# Fitting a minibinder to a nuclear transport factor 2 family protein

The target, a nuclear transport factor 2 family protein from Burkholderiales, posed a problem of mixed chemistry. Its site combined aromatic and aliphatic side chains with charged arginines and loops rich in glycine and proline. A binder had to cover the greasy surfaces without leaving polar groups buried and unpaired.

Target sequence: MDALHALIDRYCQGWSDPDADTRARLLREVLTPDATYADPHTPAALPVDALIGHIAAVMARFPGAQVRRTSRVDVHHDAARFHWQVALAGGGTLPESVDFIDLEPGHGRIRRIVGFFGPIDPRGAVSLL

Starting binder, 63 residues: MPELTEREIYEILQERDAKAAEEVKKTDPGSPEGREKYRQLLIATDRLMRFFFDGDPDVLNEQ

The binder faced the site mainly with two helices. Every structure and binding effect described here was predicted by computation, and none was measured.

## Round 1: K37E and F52L

Both positions lay in the binder's second helix. K37 had no lasting target contact, whereas F52 nestled among the target's V58, F62, A65, V86, L88 and L94. With these mutations, binding was expected to decrease relative to the starting design. E37 stayed clear of the target, and L52 lost V58, A65 and L88. Leucine probably underfilled the hydrophobic pocket, although the charge reversal may also have mattered.

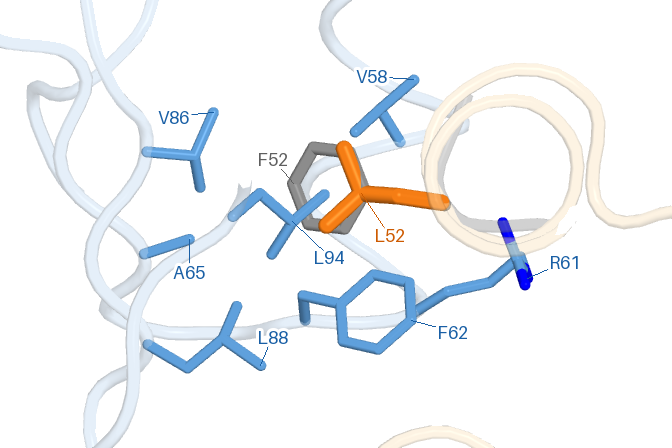
F52L among target V58, F62, V86, L88 and L94, with the old side chain gray, the new one orange and target residues blue. In every panel, a dashed line is a polar contact in that particular model; the text follows the consensus of the predictions, so the two can differ.

## Round 2: R7S and M49I

R7, in the binder's first helix, hydrogen-bonded to the backbone of target G90 and G91. M49, in the second, rested against target W84, L94 and F117. Predicted association was strongly disfavored relative to the starting design. The variant could not be placed reliably. Serine may have been too short to reach the loop, or branched isoleucine a poor substitute for flexible methionine.

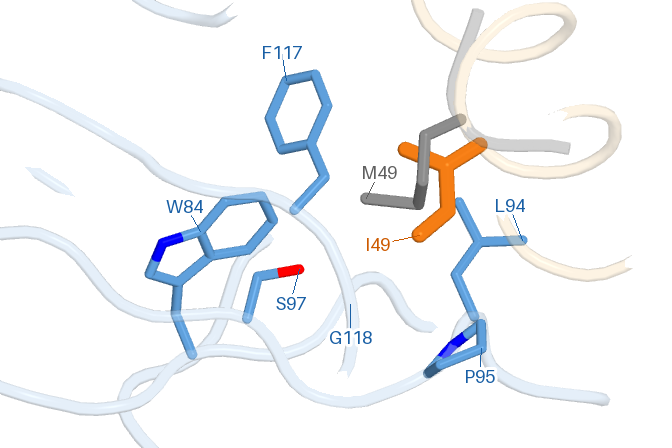
M49I near target W84, L94 and F117.

## Round 3: R7Y and Y38K

Binder R7 again gave up its hold on the target's glycine loop. Y38, in the second helix, had lain along target I120, D121 and P122 and hydrogen-bonded to the I120 backbone. These mutations severely impaired modelled binding. No dependable arrangement emerged. Tyrosine could not offer arginine's several hydrogen-bond donors, and lysine lacked a flat face for proline, so either was a plausible cause.

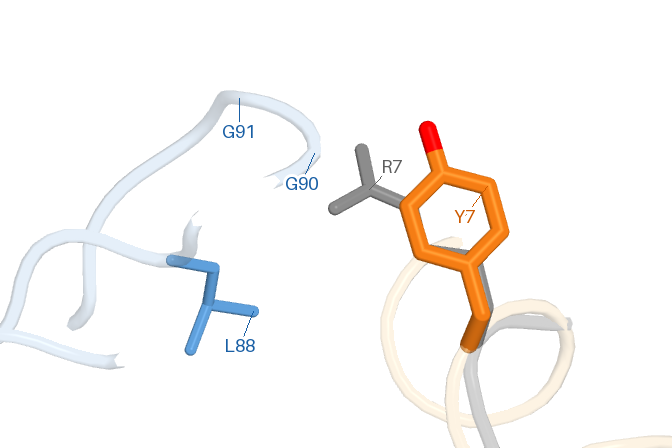
R7Y near target L88, G90 and G91, with the variant laid onto the earlier design's pose.

## Round 4: E6M and F52R

Binder E6, in the first helix, formed a salt bridge with target R61 and touched F62, while binder F52 filled the hydrophobic pocket. This variant was predicted to underperform the starting design badly. Its position on the target was uncertain. Burying arginine among nonpolar side chains was the likelier problem, since a charge pays heavily for leaving water.

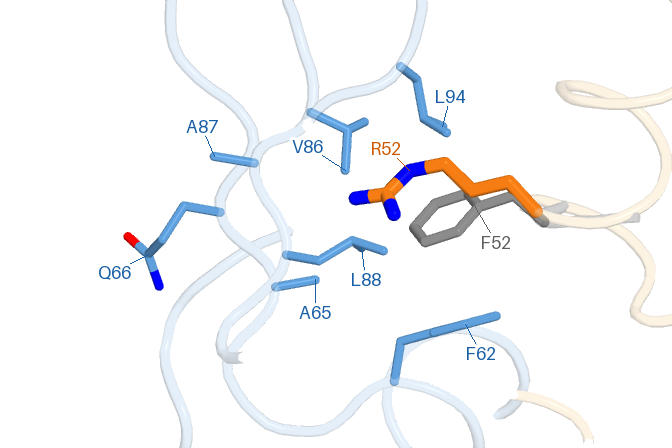
F52R near target F62, V86, L88 and L94, with the variant laid onto the earlier design's pose.

## Round 5: L48F and F53Y

In the binder's second helix, L48 met target L94 and P95, and F53 sat against target W15, W84 and F117. Once both were replaced, binding was expected to fall sharply. The model found no convincing fit. Both mutations added bulk, and tyrosine also brought a hydroxyl that may have lacked a partner among the aromatic rings.

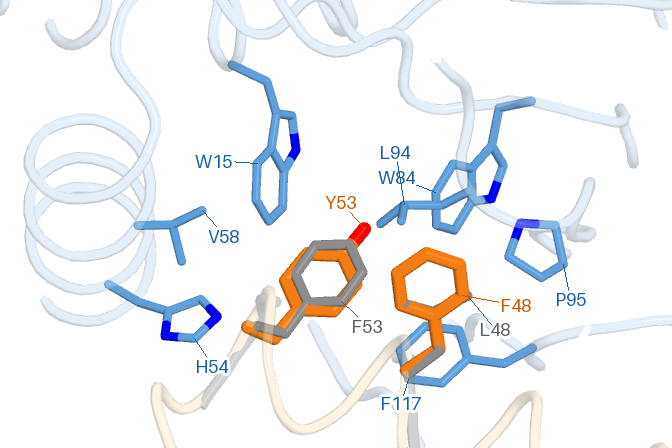
F53Y and L48F near target W15, W84, L94, P95 and F117.

## Round 6: Y38E and F52E

Binder Y38 had covered the target's loop from I120 to P122, and binder F52 had occupied the pocket. With glutamate at both positions, predicted association was heavily disfavored. The geometry of the complex remained unresolved. One carboxylate would presumably have faced hydrophobic walls, and the other the like charge of target D121.

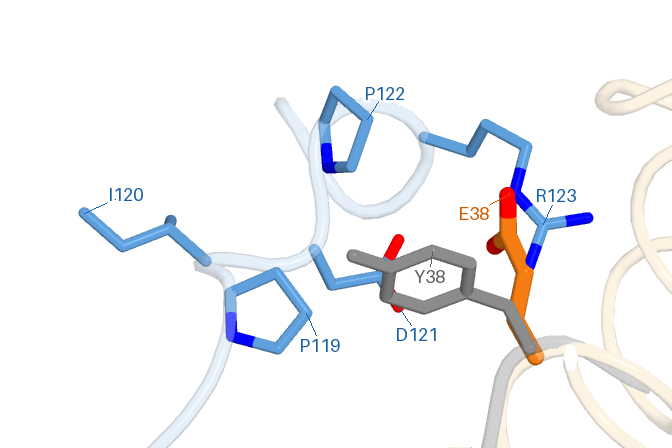
Y38E near target I120, D121 and P122, with the variant laid onto the earlier design's pose.

## Round 7: L42Q and F53H

Binder L42, in the second helix, only grazed target P119 and D121, while binder F53 engaged the target's aromatic cluster. These mutations impaired predicted binding. Q42 made no lasting contact. H53 touched target H54 and F117 and bonded through its backbone to R61, but lost both tryptophans. Binder E6 and F51 also lost their bonds to target R61. The smaller, more polar ring probably suited the cluster less well.

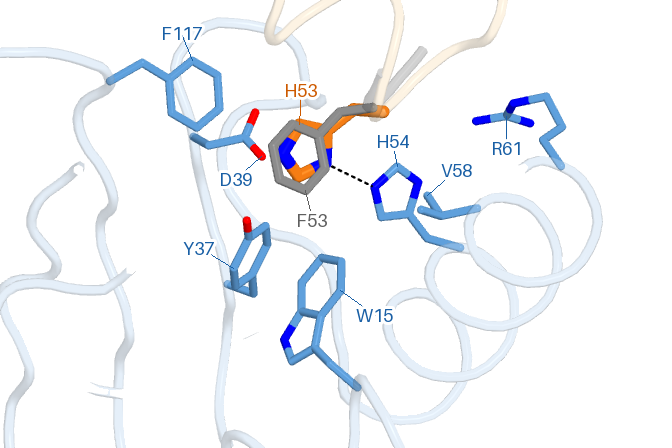
F53H near target W15, H54, R61 and F117.

## Round 8: E6K and V24I

Binder E6 had paired with target R61, and V24, also in the first helix, had brushed target R123. The variant roughly matched the starting design in predicted binding and was not kept. K6 hydrogen-bonded to the backbone of target R61, while I24 leaned on R123 and made a backbone hydrogen bond to it. A backbone bond to R61 also shifted from binder F51 to F53. The salt bridge appeared dispensable, though new contacts may have offset its loss.

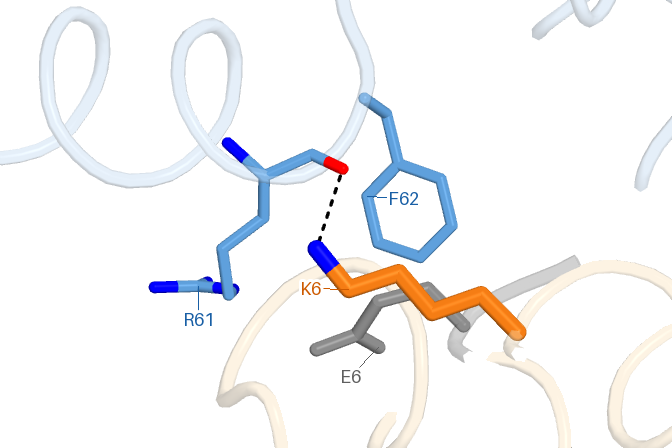
E6K beside target R61 and F62.

## Round 9: F52K and F53V

These neighboring binder phenylalanines had filled the target's pocket and aromatic cluster. With both replaced, binding was expected to decrease. The binder adopted a different pose, with both new residues against target P119 and K52 hydrogen-bonded to the F117 backbone. Losing the rings probably removed what had held the original orientation.

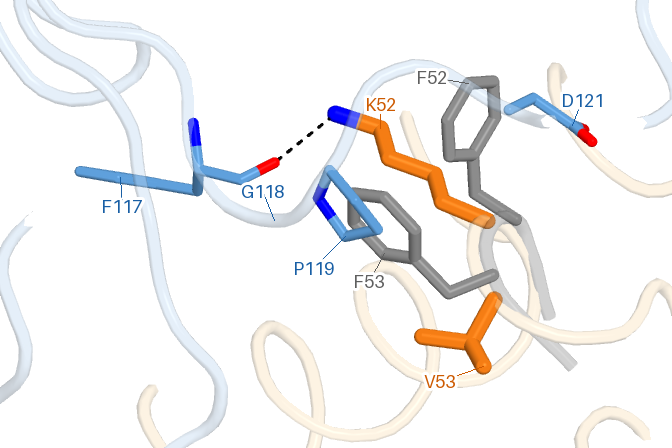
F52K and F53V near target F117 and P119, with the old binder laid onto the new pose.

## Round 10: F51E and F53W

Binder F51, in the second helix, touched target F62 and bonded through its backbone to R61. Binder F53 met target W15, W84 and F117. The variant's predicted association was far less favorable than the starting design's. It had no trustworthy placement. Glutamate removed an aromatic contact and tryptophan may have crowded the cluster, but their effects could not be separated.

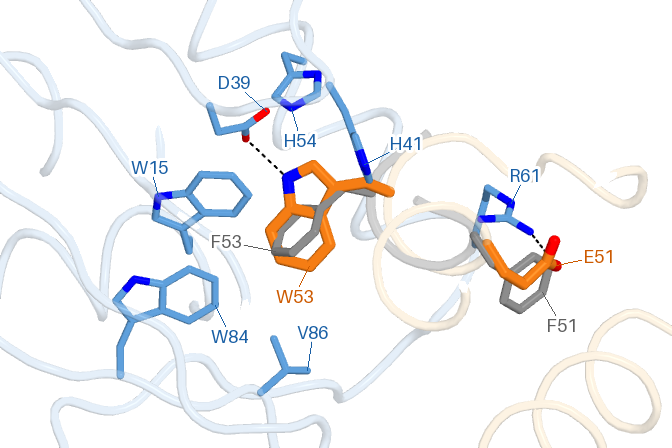
F53W and F51E near target W15, H41, R61 and W84.

## Round 11: F52K and D54N

Binder F52 had occupied the pocket, and nearby D54 had only skimmed target H41, H54 and R61. Together, the mutations greatly weakened modelled binding. Unlike round 9, this one yielded no credible alternative orientation. A charge at the pocket was again the suspect, although neutralizing D54 near an arginine could have contributed.

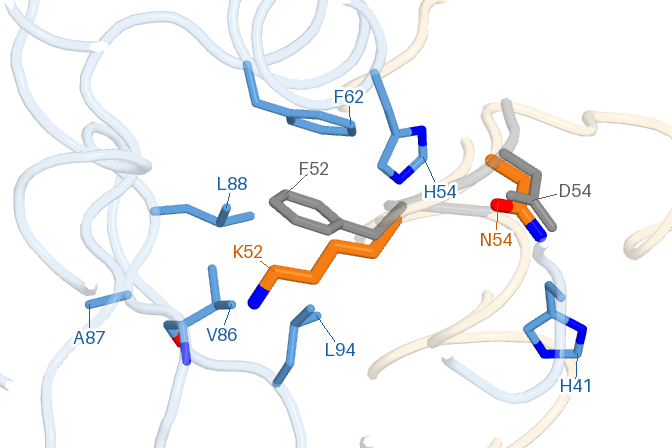
F52K and D54N near target H41, H54, F62 and L94, with the variant laid onto the earlier design's pose.

## Round 12: E6L and L48Q

Binder E6 had contacted target R61 and F62, and binder L48 had rested on target L94 and P95. The variant was predicted to bind about as well as the starting design, which remained the best design so far. L6 retained F62 and Q48 kept both of leucine's partners, while the R61 backbone bond again moved to binder F53. Position 48 was perhaps exposed enough for an amide to stay hydrated.

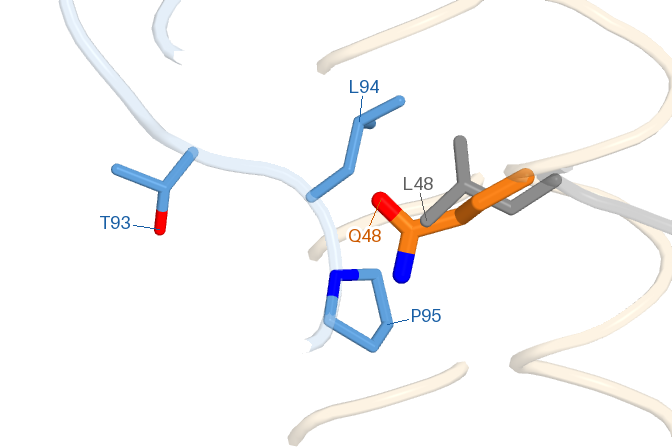
L48Q beside target T93, L94 and P95.

## Round 13: E6R and Y10K

Binder E6 had formed the salt bridge. One helical turn away, Y10 lay against target L88, G92 and L94 and hydrogen-bonded to the T93 backbone. With these mutations, binding was expected to weaken. R6 touched target R61 and F62, and K10 met F62 and L88 but lost G92, T93 and L94. Binder R7 also lost part of its grip on the glycine loop. Because position 6 had tolerated a positive charge, losing tyrosine was the likelier cause.

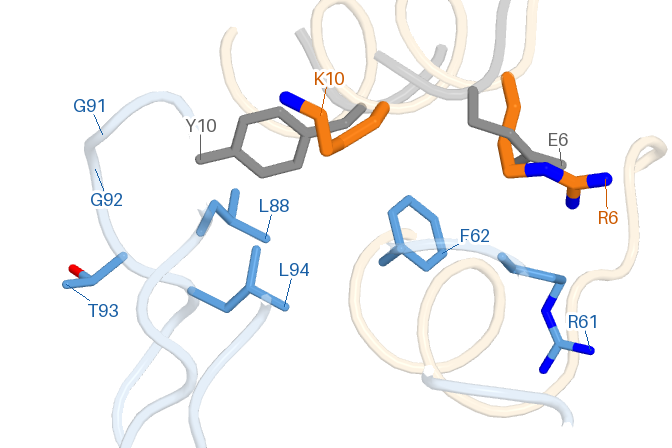
Y10K and E6R near target R61, F62, L88, T93 and L94.

## Round 14: Y38F and R50K

Binder Y38 had lain along the target's I120 to P122 loop with a hydrogen bond to its backbone. R50, in the second helix, touched target H41. Predicted association was favored over the starting design, and this variant became the best design so far. F38 kept target D121 and P122 but lost I120, while K50 still met H41. The hydrogen bond seemed unnecessary, but the contacts did not explain the gain.

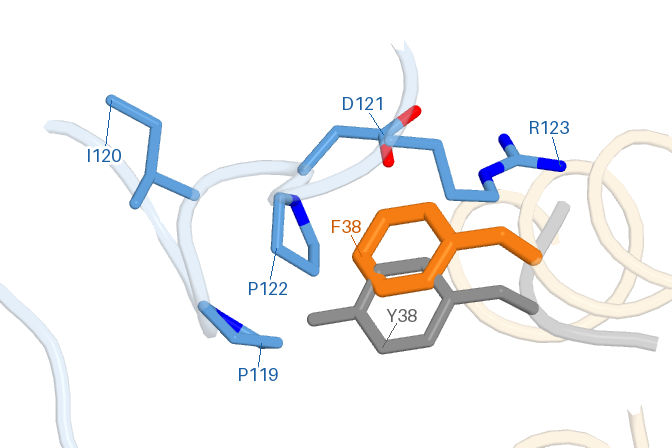
Y38F beside target I120, D121 and P122.

## Round 15: M49A and F52L

In the best design so far, binder M49 still met target W84, L94 and F117, and F52 still filled the pocket. Swapping in these smaller residues severely impaired predicted binding. No reliable complex was obtained. F52L had accompanied a milder loss in round 1, suggesting that trimming methionine removed further important hydrophobic contact.

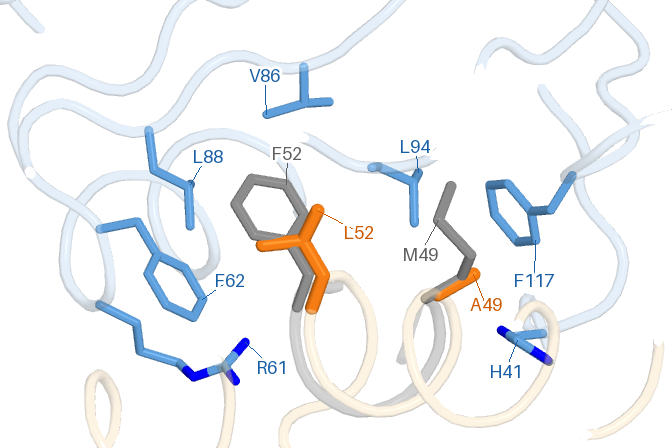
F52L and M49A near target F62, V86, L94 and F117.

## Round 16: E6K and F52H

Binder E6 remained paired with target R61, and binder F52 remained in the pocket. The variant fell far short of the best design so far in predicted binding. Its placement was doubtful. Since E6K had been tolerated in round 8, histidine was probably responsible, being aromatic but too small and polar for this pocket.

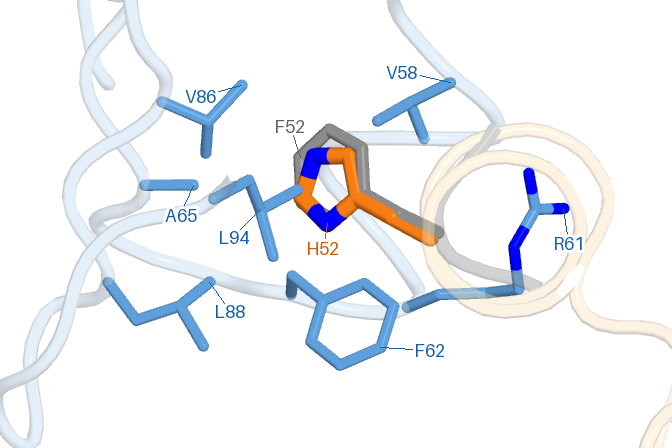
F52H among target V58, F62, V86, L88 and L94.

## Round 17: E6Y and D54T

Binder E6 touched target R61 and F62, while binder D54 had only marginal contact with target H41, H54 and R61. With both mutated, binding was expected to drop steeply. The model gave no secure orientation, and the earlier contacts offered little explanation. Branched threonine may have disturbed the helix, or removing both acids near R61 may have been costly.

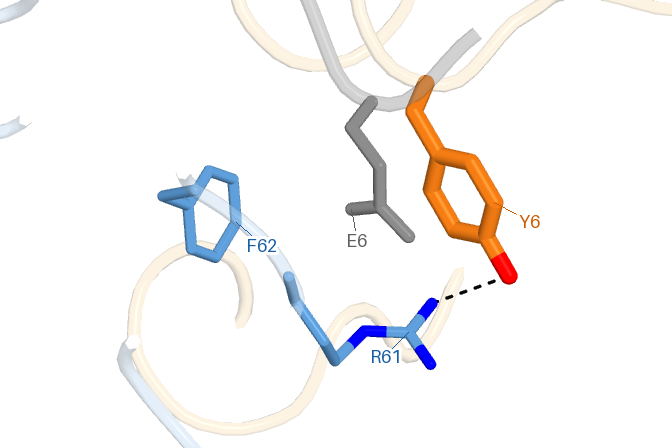
E6Y beside target R61 and F62.

## Round 18: E6F and R39H

Binder E6 again gave up its salt bridge, and R39, in the second helix, had hardly reached target R123. Predicted association was favored over the best design so far, so both mutations were carried forward. F6 lay against target R61 and F62, while H39 touched and hydrogen-bonded to R123. The R61 backbone bond moved to binder F53. A ring beside arginine and phenylalanine may have helped, as may relief of repulsion at R123, though neither mutation was tested alone.

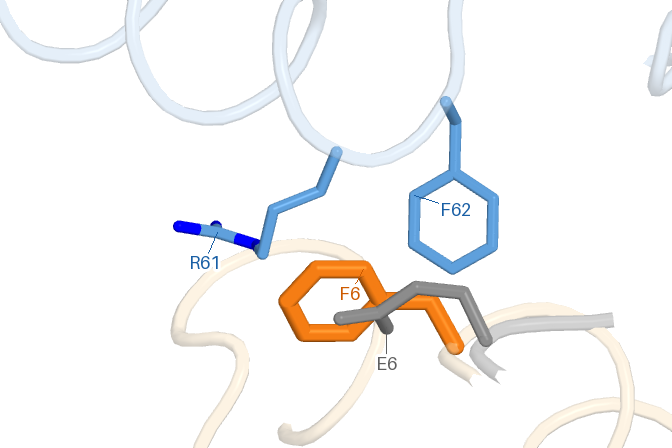
E6F beside target R61 and F62.

## Round 19: D17Y and T45N

Binder D17, in the first helix, scarcely met target P95, which binder T45 touched from the second helix. These mutations boosted predicted binding over the best design so far and were kept. Y17 and N45 both contacted target P95, and binder D46 settled against target H41. Aromatic faces suit proline rings, so tyrosine was a plausible contributor, but the gain belonged to the pair.

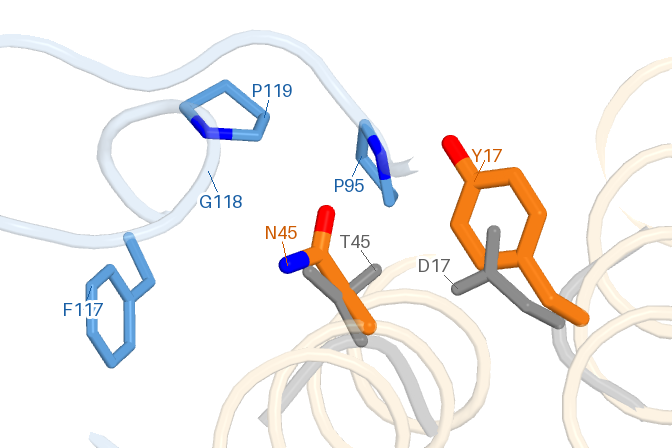
T45N and D17Y near target P95, F117 and P119.

## The final design

The best design overall carried E6F, D17Y, Y38F, R39H, T45N and R50K. It was predicted to bind far better than the start, with a confidently modelled interface.

Final binder sequence: MPELTFREIYEILQERYAKAAEEVKKTDPGSPEGREKFHQLLIANDRLMKFFFDGDPDVLNEQ

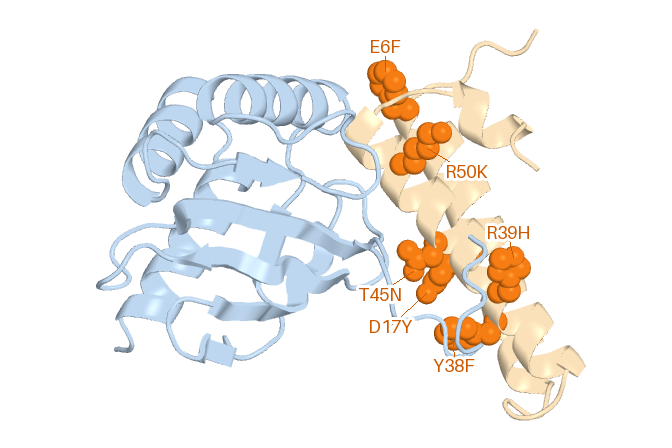
The final complex, with the target pale blue, the binder pale orange and side chains that differ from the start as orange spheres.

## What this target wants from a binder

The predictions favored a closely fitted hydrophobic core. Binder F52 filled the pocket around target F62, V86 and L94, F53 met target W15, W84 and F117, and M49 lay between them. Every variant altering these positions fared worse, though always with a second mutation present. The results also favored retaining binder F51 beside target F62, and R7 and Y10 for their bonds to the target's loop backbone.

At the rim, the predictions favored aromatic rings: binder F6 by target R61 and F62, Y17 by P95, F38 by P122, and hydrogen-bonding H39 by R123. Binder K50 and N45 accompanied these gains, and position 48 tolerated glutamine. Neither the original salt bridge nor the Y38 hydroxyl appeared essential.

The predictions argued against charge at binder positions 38 and 52, and against shrinking, enlarging or adding polarity to the core. They also suggested caution with binder D54, whose replacement twice accompanied a large loss despite its faint contacts.